# Side-chain substitutions in a minibinder for a Nudix hydrolase domain

A tryptophan whose backbone is open to pairing with another strand marks this site on the target, a Nudix hydrolase domain-containing protein. None of the binders was made or assayed; all structures and binding effects are predictions.

Target sequence: MNKYYSTNPTFYVGIDCIIFGFSEGEISLLLLKRNFEPAMGEWSLMGGFVQKDESVDDAAKRVLHELTGLENVYMEQVGAFGAVERDPGERVISIAYYALININEYDRKLVQKHNAYWVNMNELPPLIFDHPEMVEKARELMKQKASVEPIGFNLLPKLFTLSQLQSLYEAIYDEPMDKRNFRKRVAEMDYIEKTDKIDKLGSKRGAALYKFNSKAYRKDPKFKL

Starting minibinder, 63 residues: GIRVLHPSTVYFFDEDNDKYRRGKLLFIEDDDDLDDNGRPRRRWIILYRDDDGNIQVLPLPSY

Predicted complex (target, then binder):
Amino acid sequence: MNKYYSTNPTFYVGIDCIIFGFSEGEISLLLLKRNFEPAMGEWSLMGGFVQKDESVDDAAKRVLHELTGLENVYMEQVGAFGAVERDPGERVISIAYYALININEYDRKLVQKHNAYWVNMNELPPLIFDHPEMVEKARELMKQKASVEPIGFNLLPKLFTLSQLQSLYEAIYDEPMDKRNFRKRVAEMDYIEKTDKIDKLGSKRGAALYKFNSKAYRKDPKFKL
Amino acid sequence: GIRVLHPSTVYFFDEDNDKYRRGKLLFIEDDDDLDDNGRPRRRWIILYRDDDGNIQVLPLPSY
């Protein structure tokens, strides 16, 4: 082996996924109550190790898929977490990612097998290692990106009401929004399209259902909610 | 009595009724339930209201 490489240490490279979902006006994280070592019985993010034959991005997609069964999920890298003693078992540098999924669209048997639960983002149990720092940074990055790009629609069903959309963004920003001003902004976004369908299950009066047109957005990508 | 050490809102899938339920995830300590060392046991449970309005308790696995 070339001495340039062999005289230097090797490290494990891990992946940890901060998985956001949205329901009933609240953002939640998909967290594991670990049924395996290390830290059995404690709460953690879903993780795994980068393999020699995959990229870091591909490892993140694989880890998410192993937990949820989902493919083609919106993911963003949060950053590298390399504190020397962050993993008490081995020397591990973790590359954290956040993901946005619809809380109703995943493989329920896989999630149950991993002993995972959706927990309110503002009321998290203690998490192992440096996972709390990963969550804090993921929240900030997601909030920043959601303000200027339409990533929030990944947290909603394909068809949604304007009330659901407003509730989502109020949860993202953690503050109330004026209904009239919100609806005025949405009306200026041609890629948020009103359909002829009505949601009667979530509203006594029946509320119009809307959809996000990603192709239309890409033609004139201006967004601010 | 029972002491709540950490309350959280949680969502889980109720297979019997094919629906997601909103509940409270609680880390509790019960002074009347002692471990082998004489200390109150600590455990995670979920409380939720079923379709009939009754409070149900779902214990999470201990390890």

In the starting model, Thr9 and Tyr11 of the binder's first strand formed backbone hydrogen bonds with target Asn120 and Trp118. Every substitution below was in the binder, and each mutant was built from and compared with the working design, the best so far.

## 1. Val10→Met/Lys24→Gln/Ile46→Val/Tyr63→Glu

Val10 and Lys24 only grazed the target, while Ile46 rested on target Tyr117 and the terminal Tyr63 on target Asn35 and Met40. The mutant came out behind in the prediction. It could not be placed reliably, so lost packing is only a possible cause.

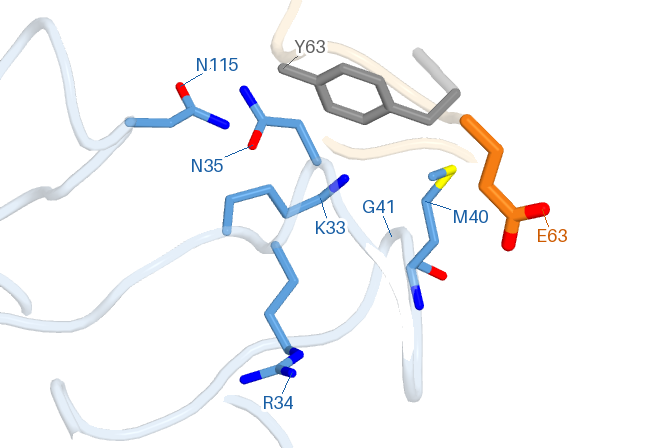
Tyr63→Glu near target Asn35 and Met40, with the old side chain gray, the new one orange and target residues blue. Only one of the repeated predictions is pictured each time, with dashes for its possible hydrogen bonds; the text goes by what most predictions agree on, which may be fewer bonds.

## 2. His6→Asn/Glu15→Lys/Arg22→Val/Leu60→Arg

His6 touched target Leu124 and Pro125, Glu15 skirted target Gln112, Arg22 paired with target Glu24 and Glu26, and Leu60 lay against target Lys33, Trp43 and Tyr117. A weaker binder was expected. Its position was uncertain, but removing salt bridges and putting arginine beside a lysine could both have hurt.

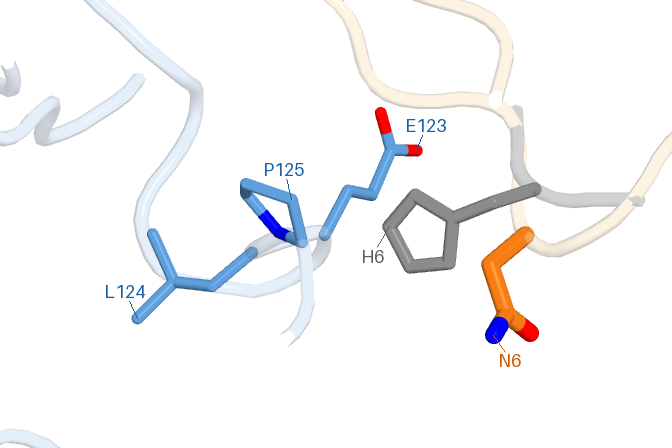
His6→Asn beside target Glu123, Leu124 and Pro125.

## 3. His6→Tyr/Pro7→Arg/Tyr11→Ile/Trp44→Phe

His6 hydrogen-bonded to target Leu124, and Tyr11 to target Ser23 and Glu26. Pro7 brushed target Glu123, and Trp44 covered target Lys33, Trp43 and Pro125. The prediction was essentially unchanged, and the mutant was not kept. Tyr6 lost steady contact, but Ile11 retained the backbone bond to target Trp118 and met Ile103, while Phe44 preserved much of the old packing, which may have sufficed.

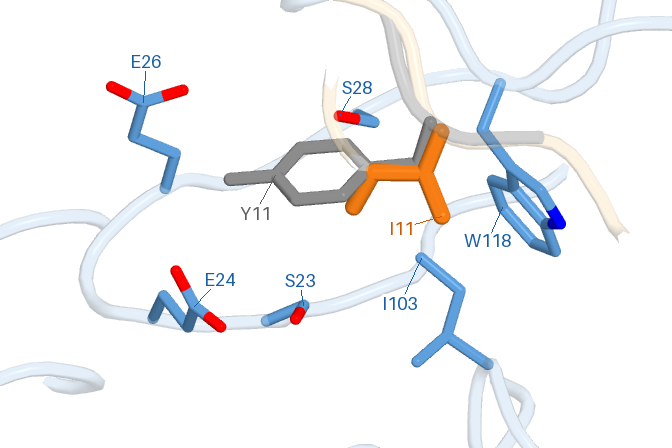
Tyr11→Ile among target Ser23, Glu26, Ile103 and Trp118.

## 4. Ser8→Asn/Phe13→Asp/Leu25→Ile/Arg49→Asp

Ser8 bonded to target Glu123, Phe13 leaned on target Arg108, and Leu25 met target Trp43 and Val119; Arg49 had no lasting contact. The predicted loss was large. No dependable arrangement emerged, though losing the ring at position 13 may have contributed.

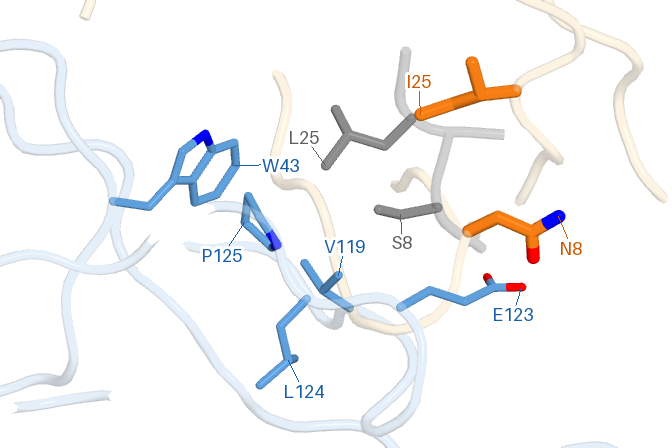
Ser8→Asn/Leu25→Ile overlaid on the earlier pose, near target Trp43, Val119 and Glu123.

## 5. Phe13→Tyr

Phe13, on the first strand, lay against target Arg108. The mutant came out level in the prediction and was set aside. Tyrosine packed in the same place, suggesting that its hydroxyl added little.

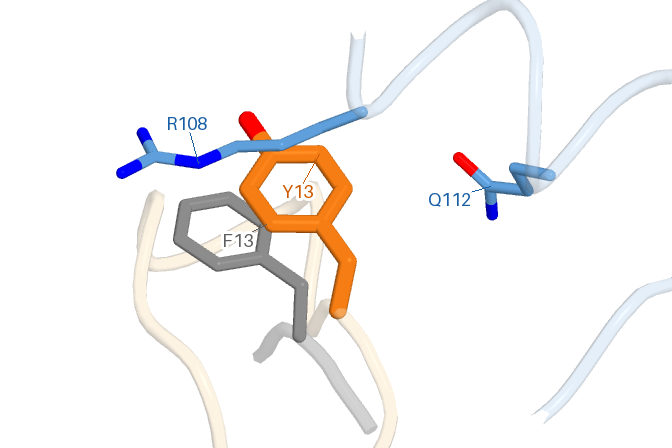
Phe13→Tyr beside target Arg108 and Gln112.

## 6. Ser8→Asp

Ser8 sat against target Glu123 and hydrogen-bonded to its backbone. This mutant was expected to be a weaker binder. Its placement was unresolved, but aspartate probably suited the spot poorly: it cannot donate a side-chain hydrogen bond as serine does, and it repels glutamate.

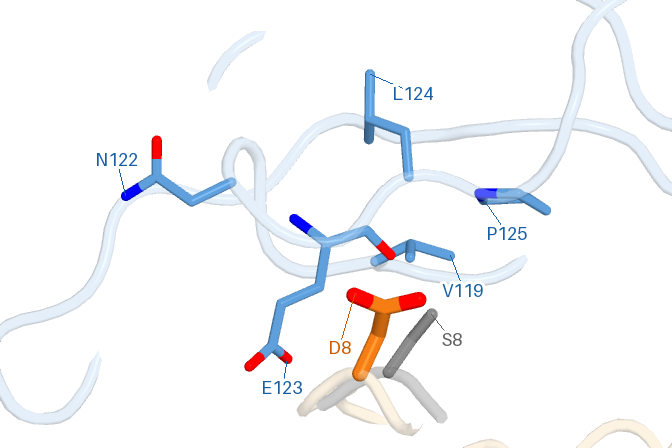
Ser8→Asp overlaid on the earlier pose, near target Glu123.

## 7. Tyr20→Thr

Tyr20, on the second strand, touched target Asn104 and hydrogen-bonded to target Tyr106. The mutant came out ahead in the prediction and became the working design. Thr20 bonded to target Arg108 instead, and binder Phe12 settled against target Tyr117. A compact polar residue may have fitted this edge better than a bulky ring.

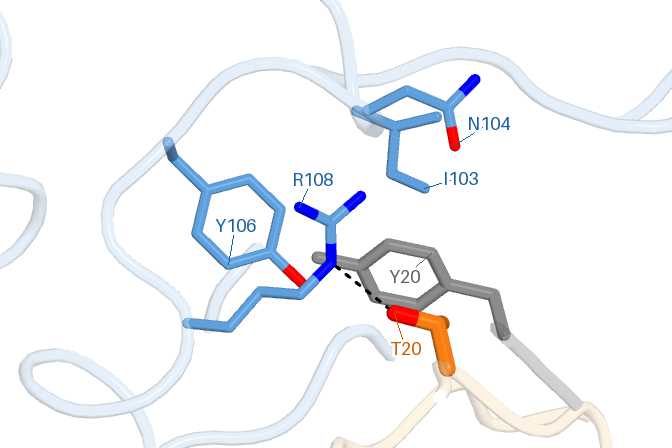
Tyr20→Thr among target Asn104, Tyr106 and Arg108.

## 8. Ser8→Asn/Tyr11→Arg/Glu15→Lys/Arg22→Lys

Ser8 contacted target Glu123, Tyr11 lay on target Ser23 and Trp118, Glu15 was peripheral, and Arg22 bridged target Glu24 and Glu26. A much weaker binder was predicted. Arg11 paired with those glutamates but stopped packing against Trp118, while Lys22 reached only Glu24. The new salt bridges apparently could not offset the other changes.

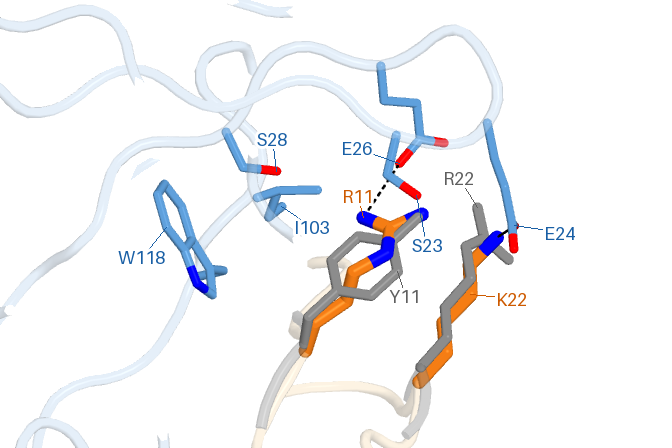
Tyr11→Arg/Arg22→Lys near target Glu24, Glu26 and Trp118.

## 9. Pro7→Ala/Phe13→Tyr/Phe27→Tyr/Gln56→Arg

Pro7 grazed target Glu123 and Phe13 rested on target Arg108 and Lys109, whereas Phe27 and Gln56 made no consistent contact. The predicted gain was large, and all four substitutions joined the working design. Their own contacts were unchanged, but binder Asp18 gained a salt bridge to target Arg108. Removing proline may have relaxed the first strand, although no single substitution can be credited.

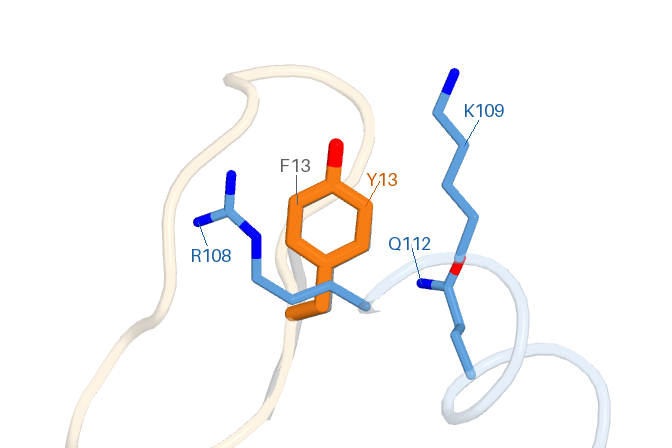
Phe13→Tyr beside target Arg108, Lys109 and Gln112.

## 10. Ala7→Tyr/Tyr11→Arg/Phe12→Ile/Arg22→Lys

Ala7 was marginal, Tyr11 nestled among target Ser23, Ile103 and Trp118, Phe12 met target Tyr117, and Arg22 paired with target Glu24 and Glu26. The mutant fell far behind in the prediction. Arg11 and Lys22 both engaged the glutamates, but position 11 lost its hydrophobic packing and binder Asp18 its salt bridge. Trading packing for charge again looked costly.

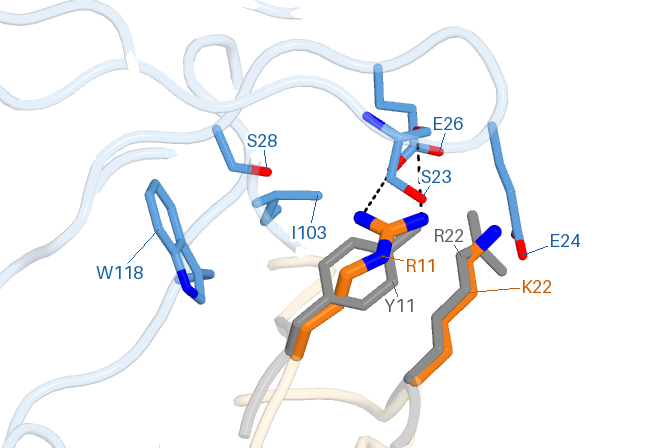
Tyr11→Arg/Arg22→Lys among target Glu24, Glu26, Ile103 and Trp118.

## 11. Tyr13→Asp

Tyr13 lay across target Arg108 and Lys109. The result was a predicted loss. Asp13 formed a salt bridge with target Arg108 and a hydrogen bond with target Tyr106, but it left Lys109, and binder Asp18 lost its own bridge to Arg108. Arginine and lysine have long nonpolar stems, which a ring probably covered better than a small carboxylate could.

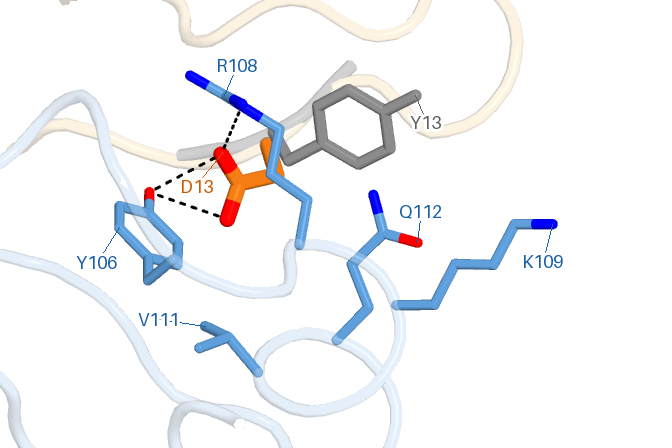
Tyr13→Asp near target Tyr106, Arg108 and Lys109.

## 12. Tyr13→Gln/Asp18→Thr/Thr20→Ser/Leu60→Ile

Tyr13 and Asp18 held target Arg108, which Thr20 now only brushed, and Leu60 met target Lys33, Trp43 and Tyr117. The mutant was expected to be a far weaker binder. Ile60 kept its packing, but Thr18 disengaged and Gln13 no longer covered target Lys109, pointing to the basic patch as a likely source of the loss.

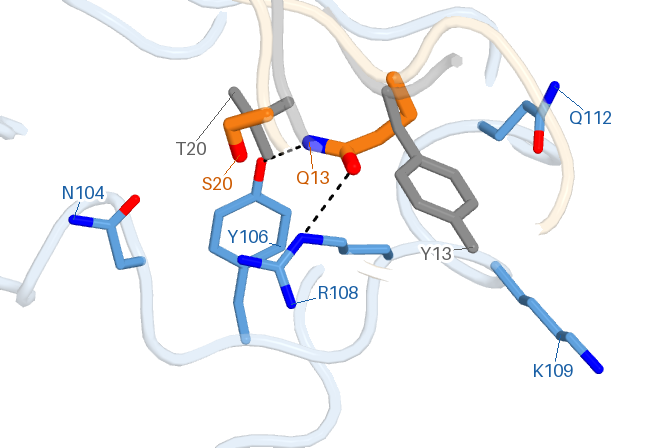
Tyr13→Gln/Thr20→Ser near target Tyr106, Arg108 and Lys109.

## 13. Ser8→Asn/Thr9→Pro/Val10→Ile/Thr20→Leu

Ser8, Thr9 and Val10 ran along target Glu123, Asn120 and Tyr117, with Thr20 at the fringe. A large predicted loss followed. Ile10 reached target Val119 and Leu20 reached target Ile103, yet binder positions 6 and 9 lost hydrogen bonds to target Glu123. Proline lacks an amide hydrogen and may have disturbed the strand.

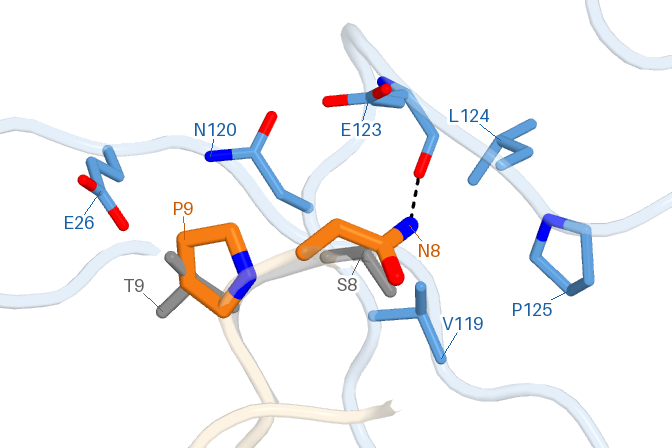
Thr9→Pro/Ser8→Asn beside target Asn120 and Glu123.

## 14. Tyr11→Phe/Phe12→Tyr/Arg22→Ala/Leu25→Phe

Tyr11, Phe12 and Leu25 touched target Trp118, Tyr117 and Trp43, respectively, and Arg22 bridged target Glu24 and Glu26. The prediction put this mutant far behind. No trustworthy pose was found; alanine's inability to form salt bridges and crowding by Phe25 are plausible causes.

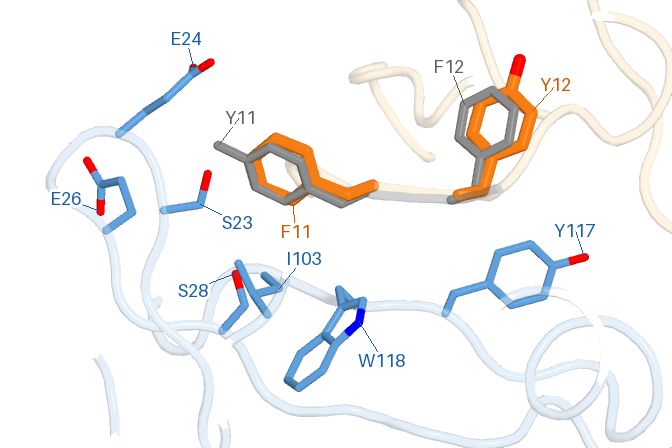
Tyr11→Phe/Phe12→Tyr near target Ile103, Tyr117 and Trp118.

## 15. Lys19→Met

Lys19, on the second strand, scarcely reached target Arg108. Predicted binding stayed about the same, and lysine was retained. Methionine was equally peripheral, which probably explains the indifference to charge.

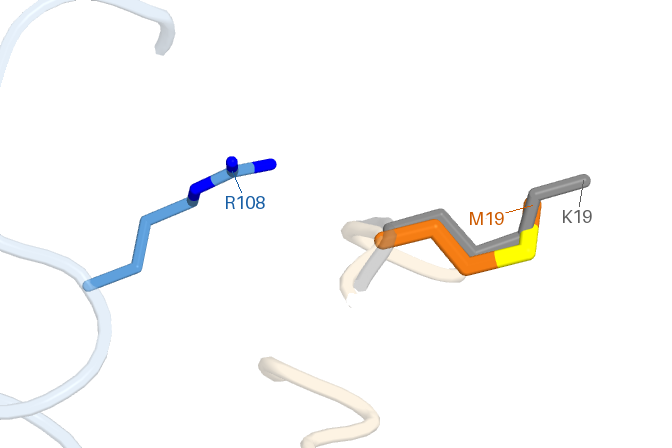
Lys19→Met beside target Arg108.

## 16. Ala7→Glu/Asp18→Glu/Leu60→Phe/Tyr63→Phe

Ala7 bordered target Glu123, Asp18 paired with target Arg108, Leu60 sat by target Trp43, and Tyr63 covered target Asn35, Met40 and Gly41. A much weaker binder was expected. Glu18 made no salt bridge despite keeping the charge, Phe63 left target Asn35, and binder Pro61 lost its backbone bond to target Lys33. Even conservative substitutions may have upset the local geometry.

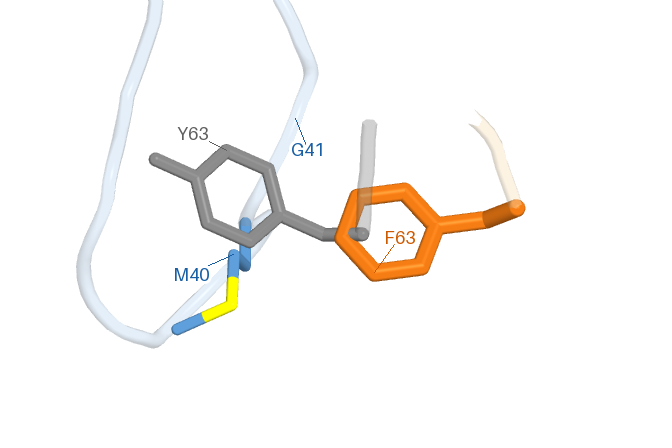
Tyr63→Phe near target Met40 and Gly41, with the old binder overlaid on the new pose.

## 17. Tyr13→Phe/Glu15→Ala/Ile46→Leu/Leu60→Gly

Tyr13 covered target Arg108 and Lys109, Glu15 hardly touched the target, and Ile46 and Leu60 shared target Tyr117. The mutant came out behind in the prediction. Phe13 preserved the ring's contacts, whereas Leu46 drew back and Gly60 lost contact, so a thinner hydrophobic cluster was the likeliest cause.

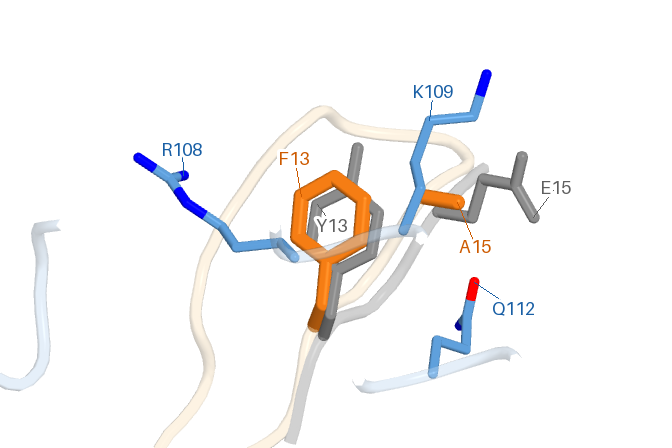
Tyr13→Phe/Glu15→Ala near target Arg108, Lys109 and Gln112.

## 18. Tyr11→Val/Glu15→Tyr/Thr20→Glu/Pro61→Tyr

Tyr11 lay among target Ser23, Ile103 and Trp118, Glu15 and Thr20 were marginal, and the Pro61 backbone bonded to target Lys33. The predicted loss was large. With the binder's position unresolved, contacts could not explain it.

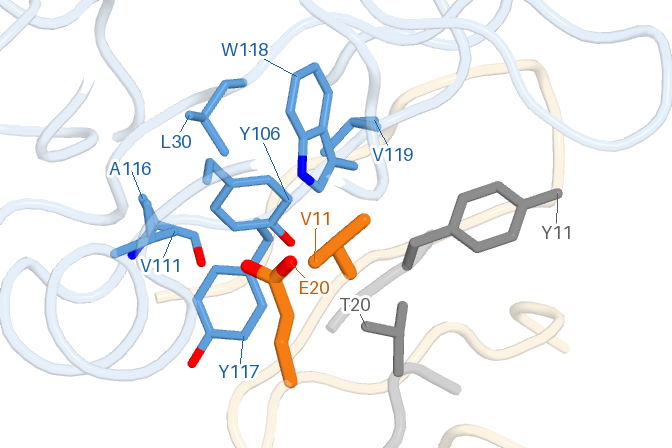
Tyr11→Val/Thr20→Glu overlaid on the earlier pose, near target Tyr106 and Trp118.

## What the predictions favor

The best design was mutant 9, carrying Pro7→Ala/Phe13→Tyr/Tyr20→Thr/Phe27→Tyr/Gln56→Arg. It was expected to be a far stronger binder than the start, and its interface was modelled with confidence.

Final sequence: GIRVLHASTVYFYDEDNDKTRRGKLLYIEDDDDLDDNGRPRRRWIILYRDDDGNIRVLPLPSY

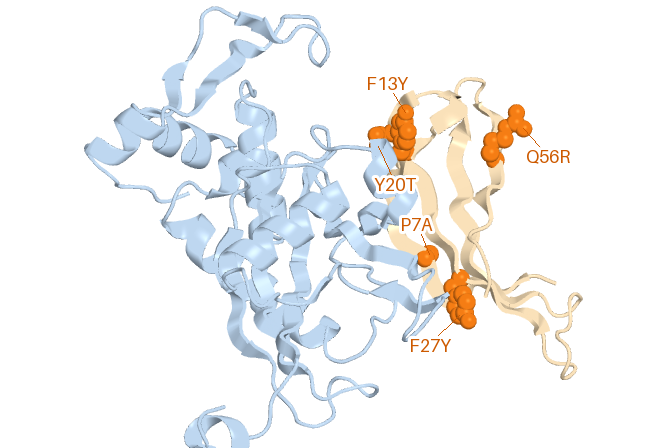
The final complex, with the target pale blue, the binder pale orange and side chains that differ from the start as orange spheres.

The predictions favor a binder strand paired through positions 9 and 11 with target Asn120 and Trp118. Along it, they prefer serine at 8, a side chain at 11 that packs near target Ile103, and an aromatic ring at 13 over target Arg108 and Lys109. On the second strand, they favor Asp18 facing target Arg108, Arg22 facing target Glu24 and Glu26, and threonine over tyrosine at 20. Hydrophobic binder residues at 12, 25, 44, 46 and 60 cover the surface around target Trp43 and Tyr117.

Aspartate at 8 or 13 is the clearest thing to avoid, since each alone brought a predicted loss. Combined substitutions argue, less directly, against proline at 9, arginine at 11, replacing Asp18 or Arg22, and stripping the side chain from Leu60.